# Side-chain changes in a nanobody designed against an RNA methylase

The target was a Sphingomonadales protein annotated as a tRNA/tmRNA/rRNA uracil-C5-methylase (TrmA/RlmC/RlmD family), possibly just one domain of it.

Target sequence: MIEAAWGSPIEVERRRRIRLAVWAYAYEFLDVSLVSDHRFDEEAQLVDLKVSTGHRQLDAFFRKHFQAYTGQWVRSHPDLRRLAAYTQAVVDGFQAQKAP

Starting nanobody (VHH) sequence: QVQLQESGGGLVQAGGSLRLSCAASGGTVSDYNMGWFRQAPGKEREFVAASNRSGSRTYYADSVRGRFTISRDNAKNTVYLEMNSLKPEDTAVYYCAADRGEYLPAPFEFLYEFWGQGTQVTVSS

The two are predicted to dock like this:
Amino acid sequence: MIEAAWGSPIEVERRRRIRLAVWAYAYEFLDVSLVSDHRFDEEAQLVDLKVSTGHRQLDAFFRKHFQAYTGQWVRSHPDLRRLAAYTQAVVDGFQAQKAP
Amino acid sequence: QVQLQESGGGLVQAGGSLRLSCAASGGTVSDYNMGWFRQAPGKEREFVAASNRSGSRTYYADSVRGRFTISRDNAKNTVYLEMNSLKPEDTAVYYCAADRGEYLPAPFEFLYEFWGQGTQVTVSS
């Protein structure tokens, strides 16, 4: 795995793809909106599928399945177990902020 | 879009104190959740501290709780990390980050949209 420098275009793209996958998982599997539709669509429009992030399986997944304006592509994610765990941790953290 | 610039790093003896600053331009810090992260050589980046937009909620990594304080100065459009009782293991590059979401992302670095370039903190024994 090629490790990109902090703040590089490659690392920015990698984080964007993780955000979108987490947001899409929450919406598609948990019926939770972690972000507005507008913000999701804005981030999705910035995805650059030509970037190689250093994770070949995930890069191929995004090139094959990613589409802007929907989160349905996340259902084909190659590591749903890990994505589910990340997403649940985010959801739990956000829900704790709603409590008095 | 907001741009972040860290400052205040340097060399300090163990037990000493430093205050890091994160100055914002192109945006107003009170519109953003703010976080501090750090990365020591050869280690993964780790969460340090975060503050929601209003400053009413703050979160700290266990390793710094009680020693570090995140604060804001909206008049200067700046966020601070006050570091006391510094230890050699606090040696790292410290990064400031910002996110405009409704909820504080706290430790999840991938949720922060904007990042500074970092400032080096070196704690000698």
């Amino acid at each position: 795995m090629i490790e990109a420098a902090w703040g590089s275009p490659i690392e920015v793209e990698r984080r964007r793809r993780i955000r979108l996958a987490v947001w899409a998982y929450a919406y598609e599997f948990l019926d939770v909106s972690l972000v507005s539709d507008h913000r999701f669509d804005e981030e999705a429009q910035l995805v650059d599928l030509k970037v190689s992030t250093g994770h070949r399986q995930l890069d191929a997944f995004f090139r094959k399945h990613f589409q802007a304006y929907t989160g349905q592509w996340v259902r084909s994610h190659p590591d749903l177990r890990r994505l589910a765990a990340y997403t649940q941790a985010v959801v739990d953290g956000f829900q704790a902020q709603k409590a008095p | 879009q907001v741009q972040l610039q860290e400052s205040g790093g340097g060399l300090v003896q163990a037990g000493g104190s430093l205050r890091l600053s994160c100055a914002a331009s192109g945006g107003t810090v009170s519109d953003y959740n703010m976080g501090w992260f750090r990365q020591a050589p050869g280690k993964e980046r780790e969460f340090v501290a975060a503050s929601n937009r209003s400053g009413s909620r703050t979160y700290y990594a266990d390793s710094v709780r009680g020693r570090f304080t995140i604060s804001r100065d909206n008049a200067k459009n700046t966020v601070y990390l006050e570091m006391n009782s510094l230890k050699p293991e606090d040696t790292a590059v410290y990064y400031c980050a910002a996110d405009r979401g409704e909820y504080l992302p706290a430790p999840f670095e991938f949720l922060y949209e904007f990042w500074g370039q970092g400032t080096q903190v070196t704690v000698s024994s």

The site was mostly helical. It combined charged target residues, including R15, R19, R39, E42 and E43, with the more hydrophobic I18, V22, Y86, A89, V90 and F94, and extended to Q97 and the loop residues W6 and K98. The nanobody met it mainly through CDR3, with additional contacts from CDR2 and the framework. Numbering is sequential along each chain and follows no antibody scheme.

All structures and outcomes here were computed, and none was measured by experiment. Each candidate was made from, and compared with, the parent sequence, meaning the best design up to that point.

## 1. Position 110

The first mutation was F to L at position 110 in CDR3. The phenylalanine lay against target R15, I18, R19 and V22, and its backbone hydrogen-bonded to R19. The change was predicted to diminish binding. Leucine touched only target I18 and Y86, and binder R45 lost its salt bridge to target E11. A smaller, non-aromatic side chain probably covered this broad patch less well.

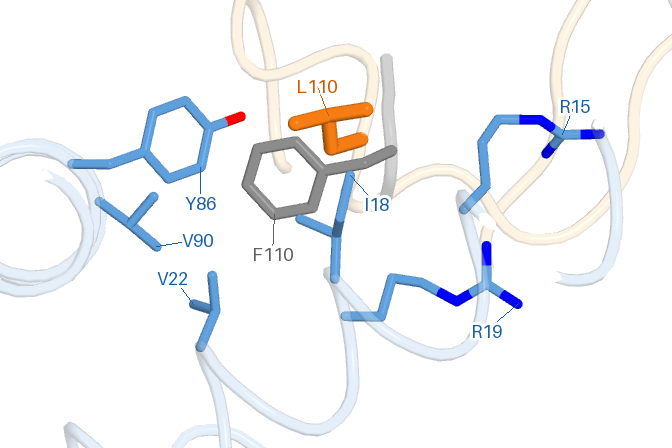
F to L at position 110 near target R15, I18, R19, V22 and Y86, with the old side chain gray, the new one orange and target residues blue. Only one of the repeated predictions is pictured each time, with dashes for its possible hydrogen bonds; the text follows the consensus of the predictions, so the two can differ.

## 2. Positions 101 and 108

Two CDR3 mutations came together: G to I at position 101, which grazed target R39, and F to Y at position 108, which rested on target A89 and V90. The pair came out far behind in the prediction, with no reliable placement on the target. Either added bulk at the glycine or the new hydroxyl could have been responsible.

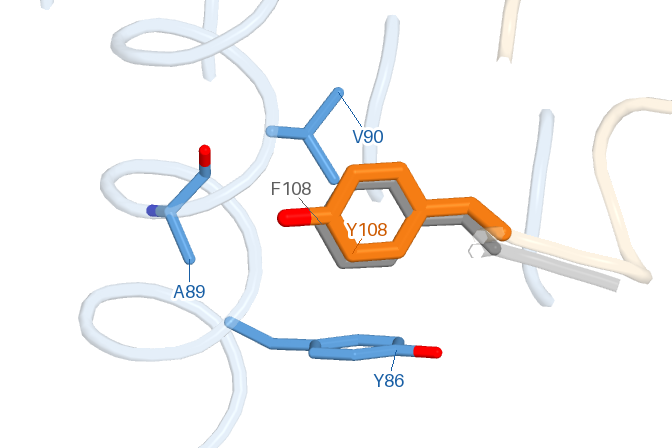
F to Y at position 108, with target Y86, A89 and V90.

## 3. Position 59

In CDR2, Y to S at position 59 replaced a ring that only brushed target Q97. This was predicted to boost binding, and S59 entered the parent sequence. Serine made no lasting contact with the target, although binder F110 now reached target V90. Any benefit was presumably indirect.

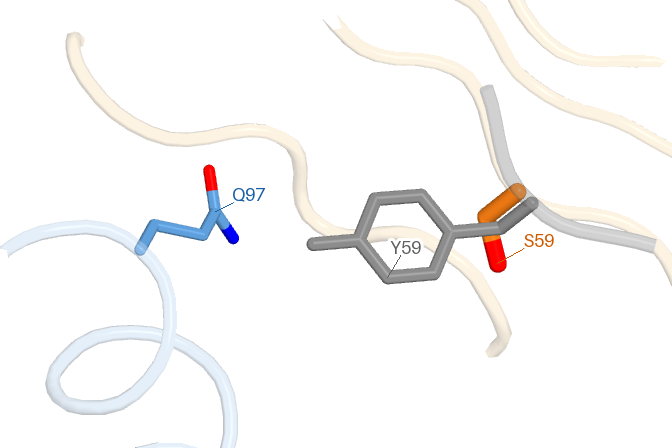
Y to S at position 59, beside target Q97.

## 4. Position 104

The mutation L to H at position 104 altered a CDR3 residue whose backbone hydrogen-bonded to target Q97. The candidate fell far behind in the prediction and could not be docked with confidence. A backbone bond needs no particular side chain, so leucine may have mattered for the shape of the loop.

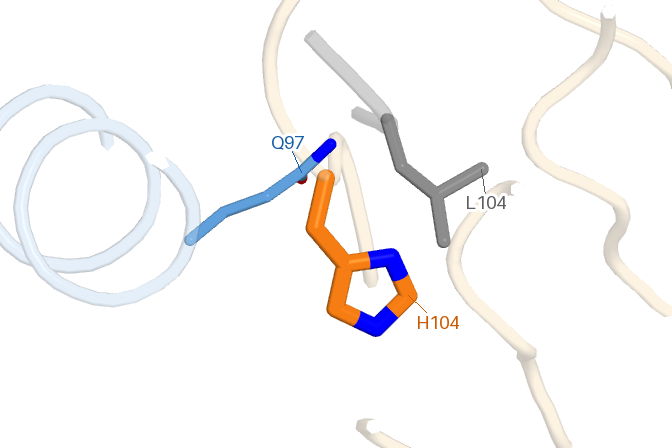
L to H at position 104, beside target Q97.

## 5. Position 111

Next came L to I at position 111, where the CDR3 leucine sat against target R19, V90 and F94. The prediction put this candidate behind its parent. Isoleucine kept V90 and F94 but no longer touched R19. The two side chains are equal in size, so branching nearer the backbone probably gave a poorer fit.

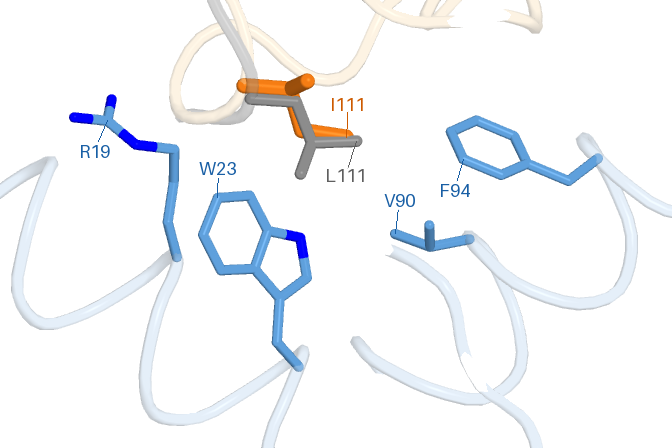
L to I at position 111, among target R19, W23, V90 and F94.

## 6. Position 104

This candidate carried L to T at position 104, the residue linked through its backbone to target Q97. It was predicted to diminish binding sharply. The backbone bond survived, but the surrounding contacts shifted: binder F110 left target V90 and binder L111 left target F94, while others formed, including binder F108 with target Y86. This again suggested that leucine helped position the loop.

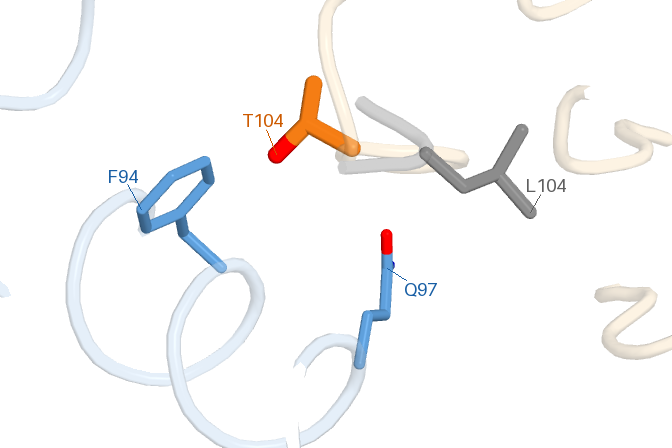
L to T at position 104, with target F94 and Q97.

## 7. Position 105

The CDR3 proline changed by P to V at position 105 had only marginal contact with target F94. The candidate came out far behind in the prediction. Valine did settle against F94, but binder F110 lost target V90. Proline restricts the backbone, and that restraint was probably worth more than the added contact.

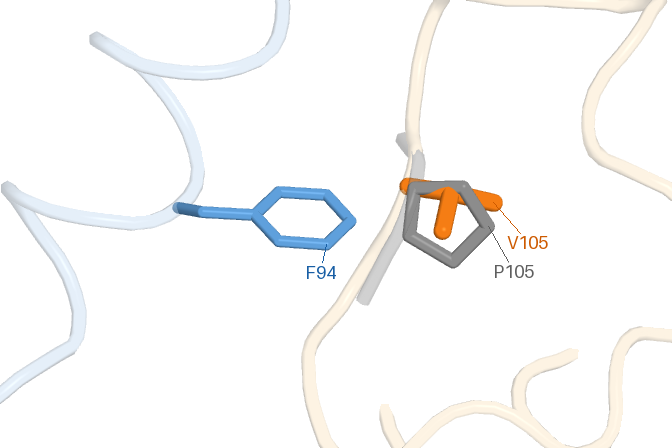
P to V at position 105, beside target F94.

## 8. Position 108

With F to L at position 108, an aliphatic side chain replaced the ring lying on target A89 and V90. Binding was predicted to diminish. Leucine held V90 but lost A89, suggesting that a flat ring spanned these small helix residues better.

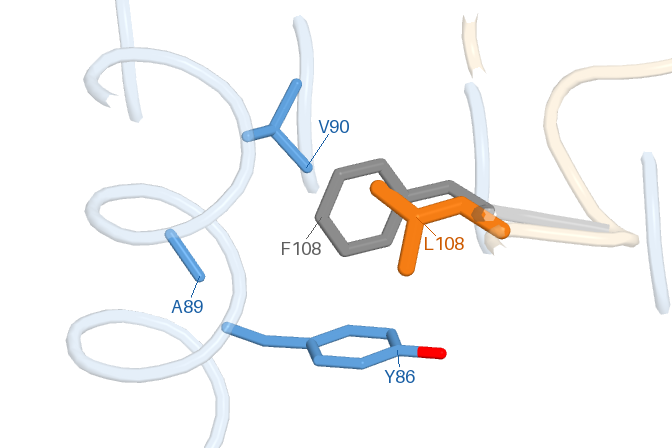
F to L at position 108, with target Y86, A89 and V90.

## 9. Position 108

The same phenylalanine, on target A89 and V90, underwent F to H at position 108. This candidate came out ahead in the prediction and became the parent sequence. Histidine kept both contacts and added target Y86. Binder E109 gained a salt bridge to target R15, while binder F110 gave up target V22 and V90, picked up R15 and formed a backbone hydrogen bond to Y86. A compact ring may have let the loop settle closer to that side of the site.

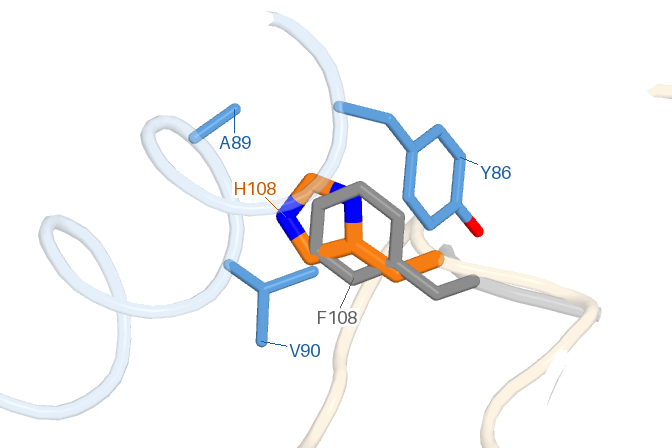
F to H at position 108, with target Y86, A89 and V90.

## 10. Positions 57 and 110

Here R to Y at position 57 in CDR2 accompanied F to W at position 110. The arginine touched target Q97, and the phenylalanine lay on target R15, I18 and Y86, with backbone bonds to R19 and Y86. Together they were predicted to diminish binding greatly.

Tyrosine kept Q97. Tryptophan spread onto target R19, V22 and V90 but left Y86, and the links from binder H108 to target Y86 and binder E109 to target R15 disappeared. The larger ring may have displaced the loop, though this pair alone could not separate the two effects.

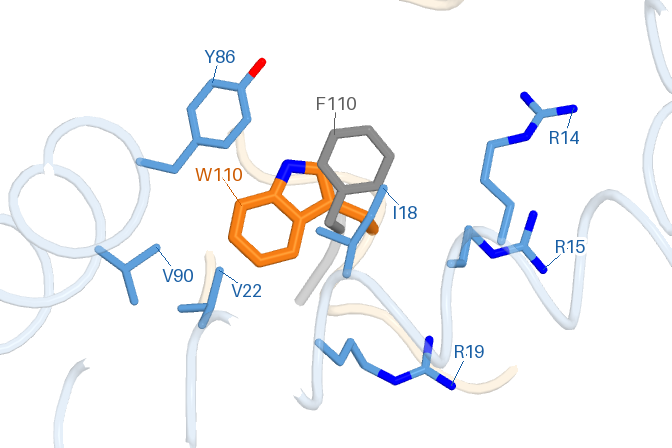
F to W at position 110, with target R15, I18, R19, V22, Y86 and V90.

## 11. Position 103

The mutation Y to Q at position 103 removed a CDR3 ring resting on target F94, Q97 and K98. In the prediction, the candidate landed far behind. Glutamine touched F94 and hydrogen-bonded to its backbone but lost Q97 and K98. Binder H108 and F110 also lost links to target Y86, and binder E109 its salt bridge to target R15. The new bond apparently did not make up for these losses.

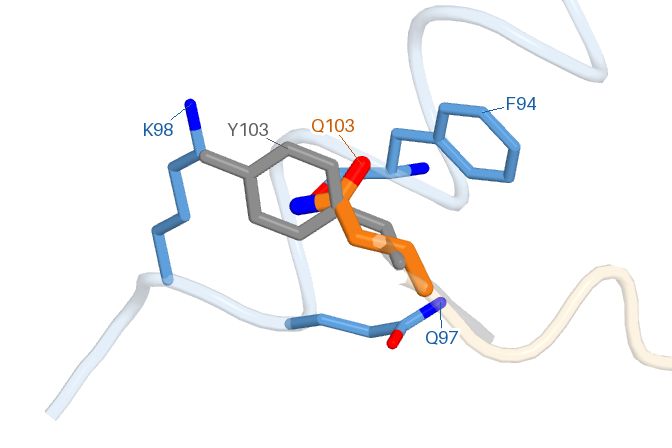
Y to Q at position 103, with target F94, Q97 and K98.

## 12. Position 99

In CDR3, D to I at position 99 replaced an aspartate that formed a salt bridge with target R39. This was predicted to diminish binding substantially. Isoleucine found no stable partner, and binder E109 and L111 lost target R15 and F94, respectively. The charge pair had probably anchored the base of the loop.

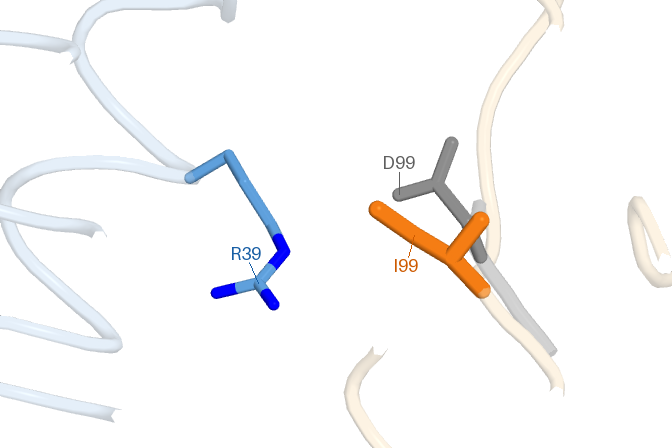
D to I at position 99, beside target R39.

## 13. Position 57

R to Y at position 57 was now made alone, at the arginine touching target Q97. It came out behind in the prediction. Tyrosine still touched Q97, so the contacts did not explain the loss. The larger drop in candidate 10 suggested that tryptophan at position 110 had added a cost of its own.

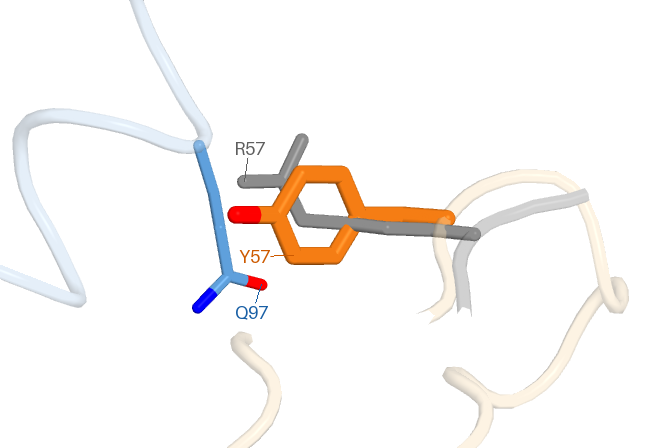
R to Y at position 57, beside target Q97.

## 14. Position 104

L to Y at position 104 put a large ring on the residue whose backbone bonded to target Q97. The prediction placed it far behind, without a dependable binding arrangement. Histidine, threonine and tyrosine differ widely in size but all carry polar groups, so the loop may have needed leucine's nonpolar character or its particular shape.

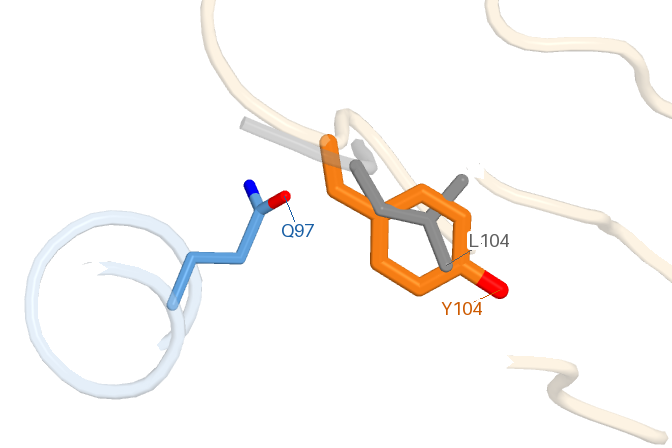
L to Y at position 104, beside target Q97.

## 15. Positions 103 and 110

This candidate combined Y to K at position 103 with F to Y at position 110. The old tyrosine touched target F94, Q97 and K98, and the phenylalanine lay on target R15, I18 and Y86. The pair was predicted to boost binding, and both mutations passed into the parent sequence.

Lysine hydrogen-bonded to the backbone of target F94, as glutamine had, but also stayed against Q97, perhaps through its longer chain. Y110 preserved the phenylalanine's contacts, and binder E109 gained a backbone bond to target Y86. Neither mutation was tested alone, so the gain could be assigned only to the pair.

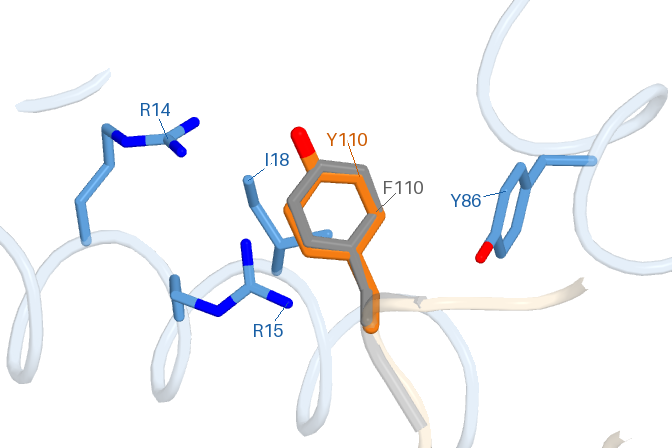
F to Y at position 110, with target R14, R15, I18 and Y86.

## 16. Position 113

E to N at position 113 neutralized a CDR3 glutamate that paired with target R39 but also lay near the like-charged target E43. Binding was predicted to diminish steeply, and no trustworthy complex emerged. The attraction to R39 had probably outweighed any repulsion from E43.

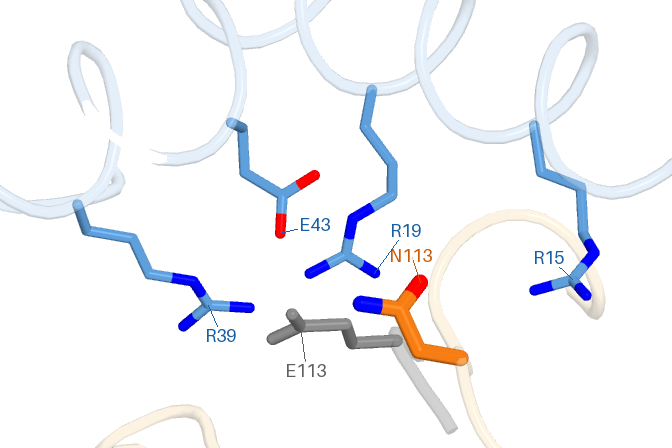
E to N at position 113, with target R15, R19, R39 and E43.

## 17. Positions 105 and 110

P to G at position 105, which skimmed target F94, was joined by Y to K at position 110, whose ring lay on target R15, I18 and Y86. This combination came out far behind in the prediction and had no well-defined position on the target. Glycine could have loosened the loop, and lysine brought positive charge toward target arginines, but their effects could not be separated.

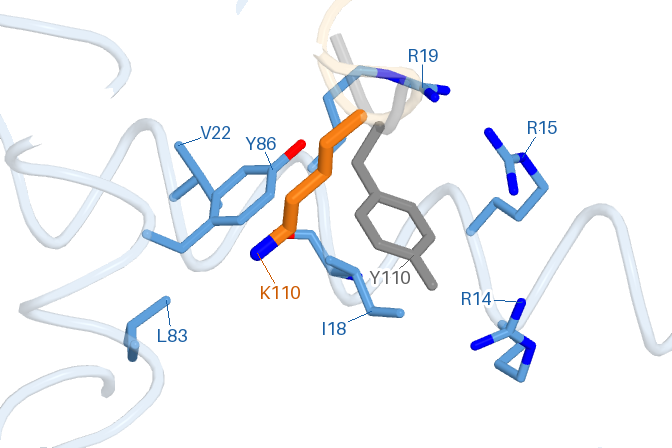
Y to K at position 110, laid onto the parent's pose, with target R14, R15, I18, R19 and Y86.

## 18. Position 111

L to R at position 111 replaced the leucine nestled against target V90 and F94. It was predicted to diminish binding severely, leaving the nanobody's placement uncertain. A long, positive side chain probably suited neither this hydrophobic patch nor the nearby target R19.

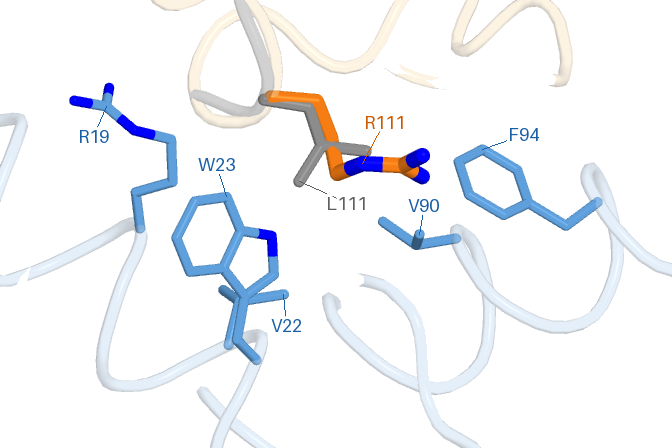
L to R at position 111, laid onto the parent's pose, with target R19, V22, W23, V90 and F94.

## The resulting design and what the target favored

The best design overall was candidate 15, carrying S59, K103, H108 and Y110. It came out far ahead of the starting nanobody in the prediction, with a confidently modelled interface.

Final sequence: QVQLQESGGGLVQAGGSLRLSCAASGGTVSDYNMGWFRQAPGKEREFVAASNRSGSRTSYADSVRGRFTISRDNAKNTVYLEMNSLKPEDTAVYYCAADRGEKLPAPHEYLYEFWGQGTQVTVSS

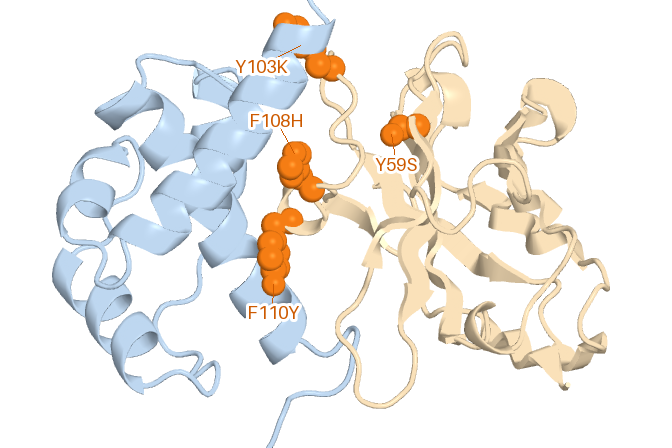
The whole final complex, with the target pale blue, the binder pale orange and the side chains that differ from the start as orange spheres.

The predictions favored an interface carried by CDR3. At its center they preferred a compact histidine ring at binder position 108 against target Y86, A89 and V90, phenylalanine or tyrosine at 110 against target R15, I18 and Y86, and leucine at 111 against target V90 and F94. Acidic binder D99 and E113 paired with target R39, and binder L104 and P105 appeared to maintain the loop's shape.

Toward target Q97, the predictions favored arginine over tyrosine at binder position 57 and serine over tyrosine at 59. Position 103 took tyrosine or, together with Y110, lysine. Binder E109 paired with target R15, binder R100 with target E42, and framework R45, Y95 and W115 lay against target W6, though none of these positions was varied.

The changes to avoid, according to the predictions, were removing either acid facing target R39, replacing binder L104 or P105, and putting glutamine at 103, leucine at 108 or 110, or isoleucine or arginine at 111. Tryptophan and lysine at 110 also appeared unfavorable, though each was seen only alongside another mutation.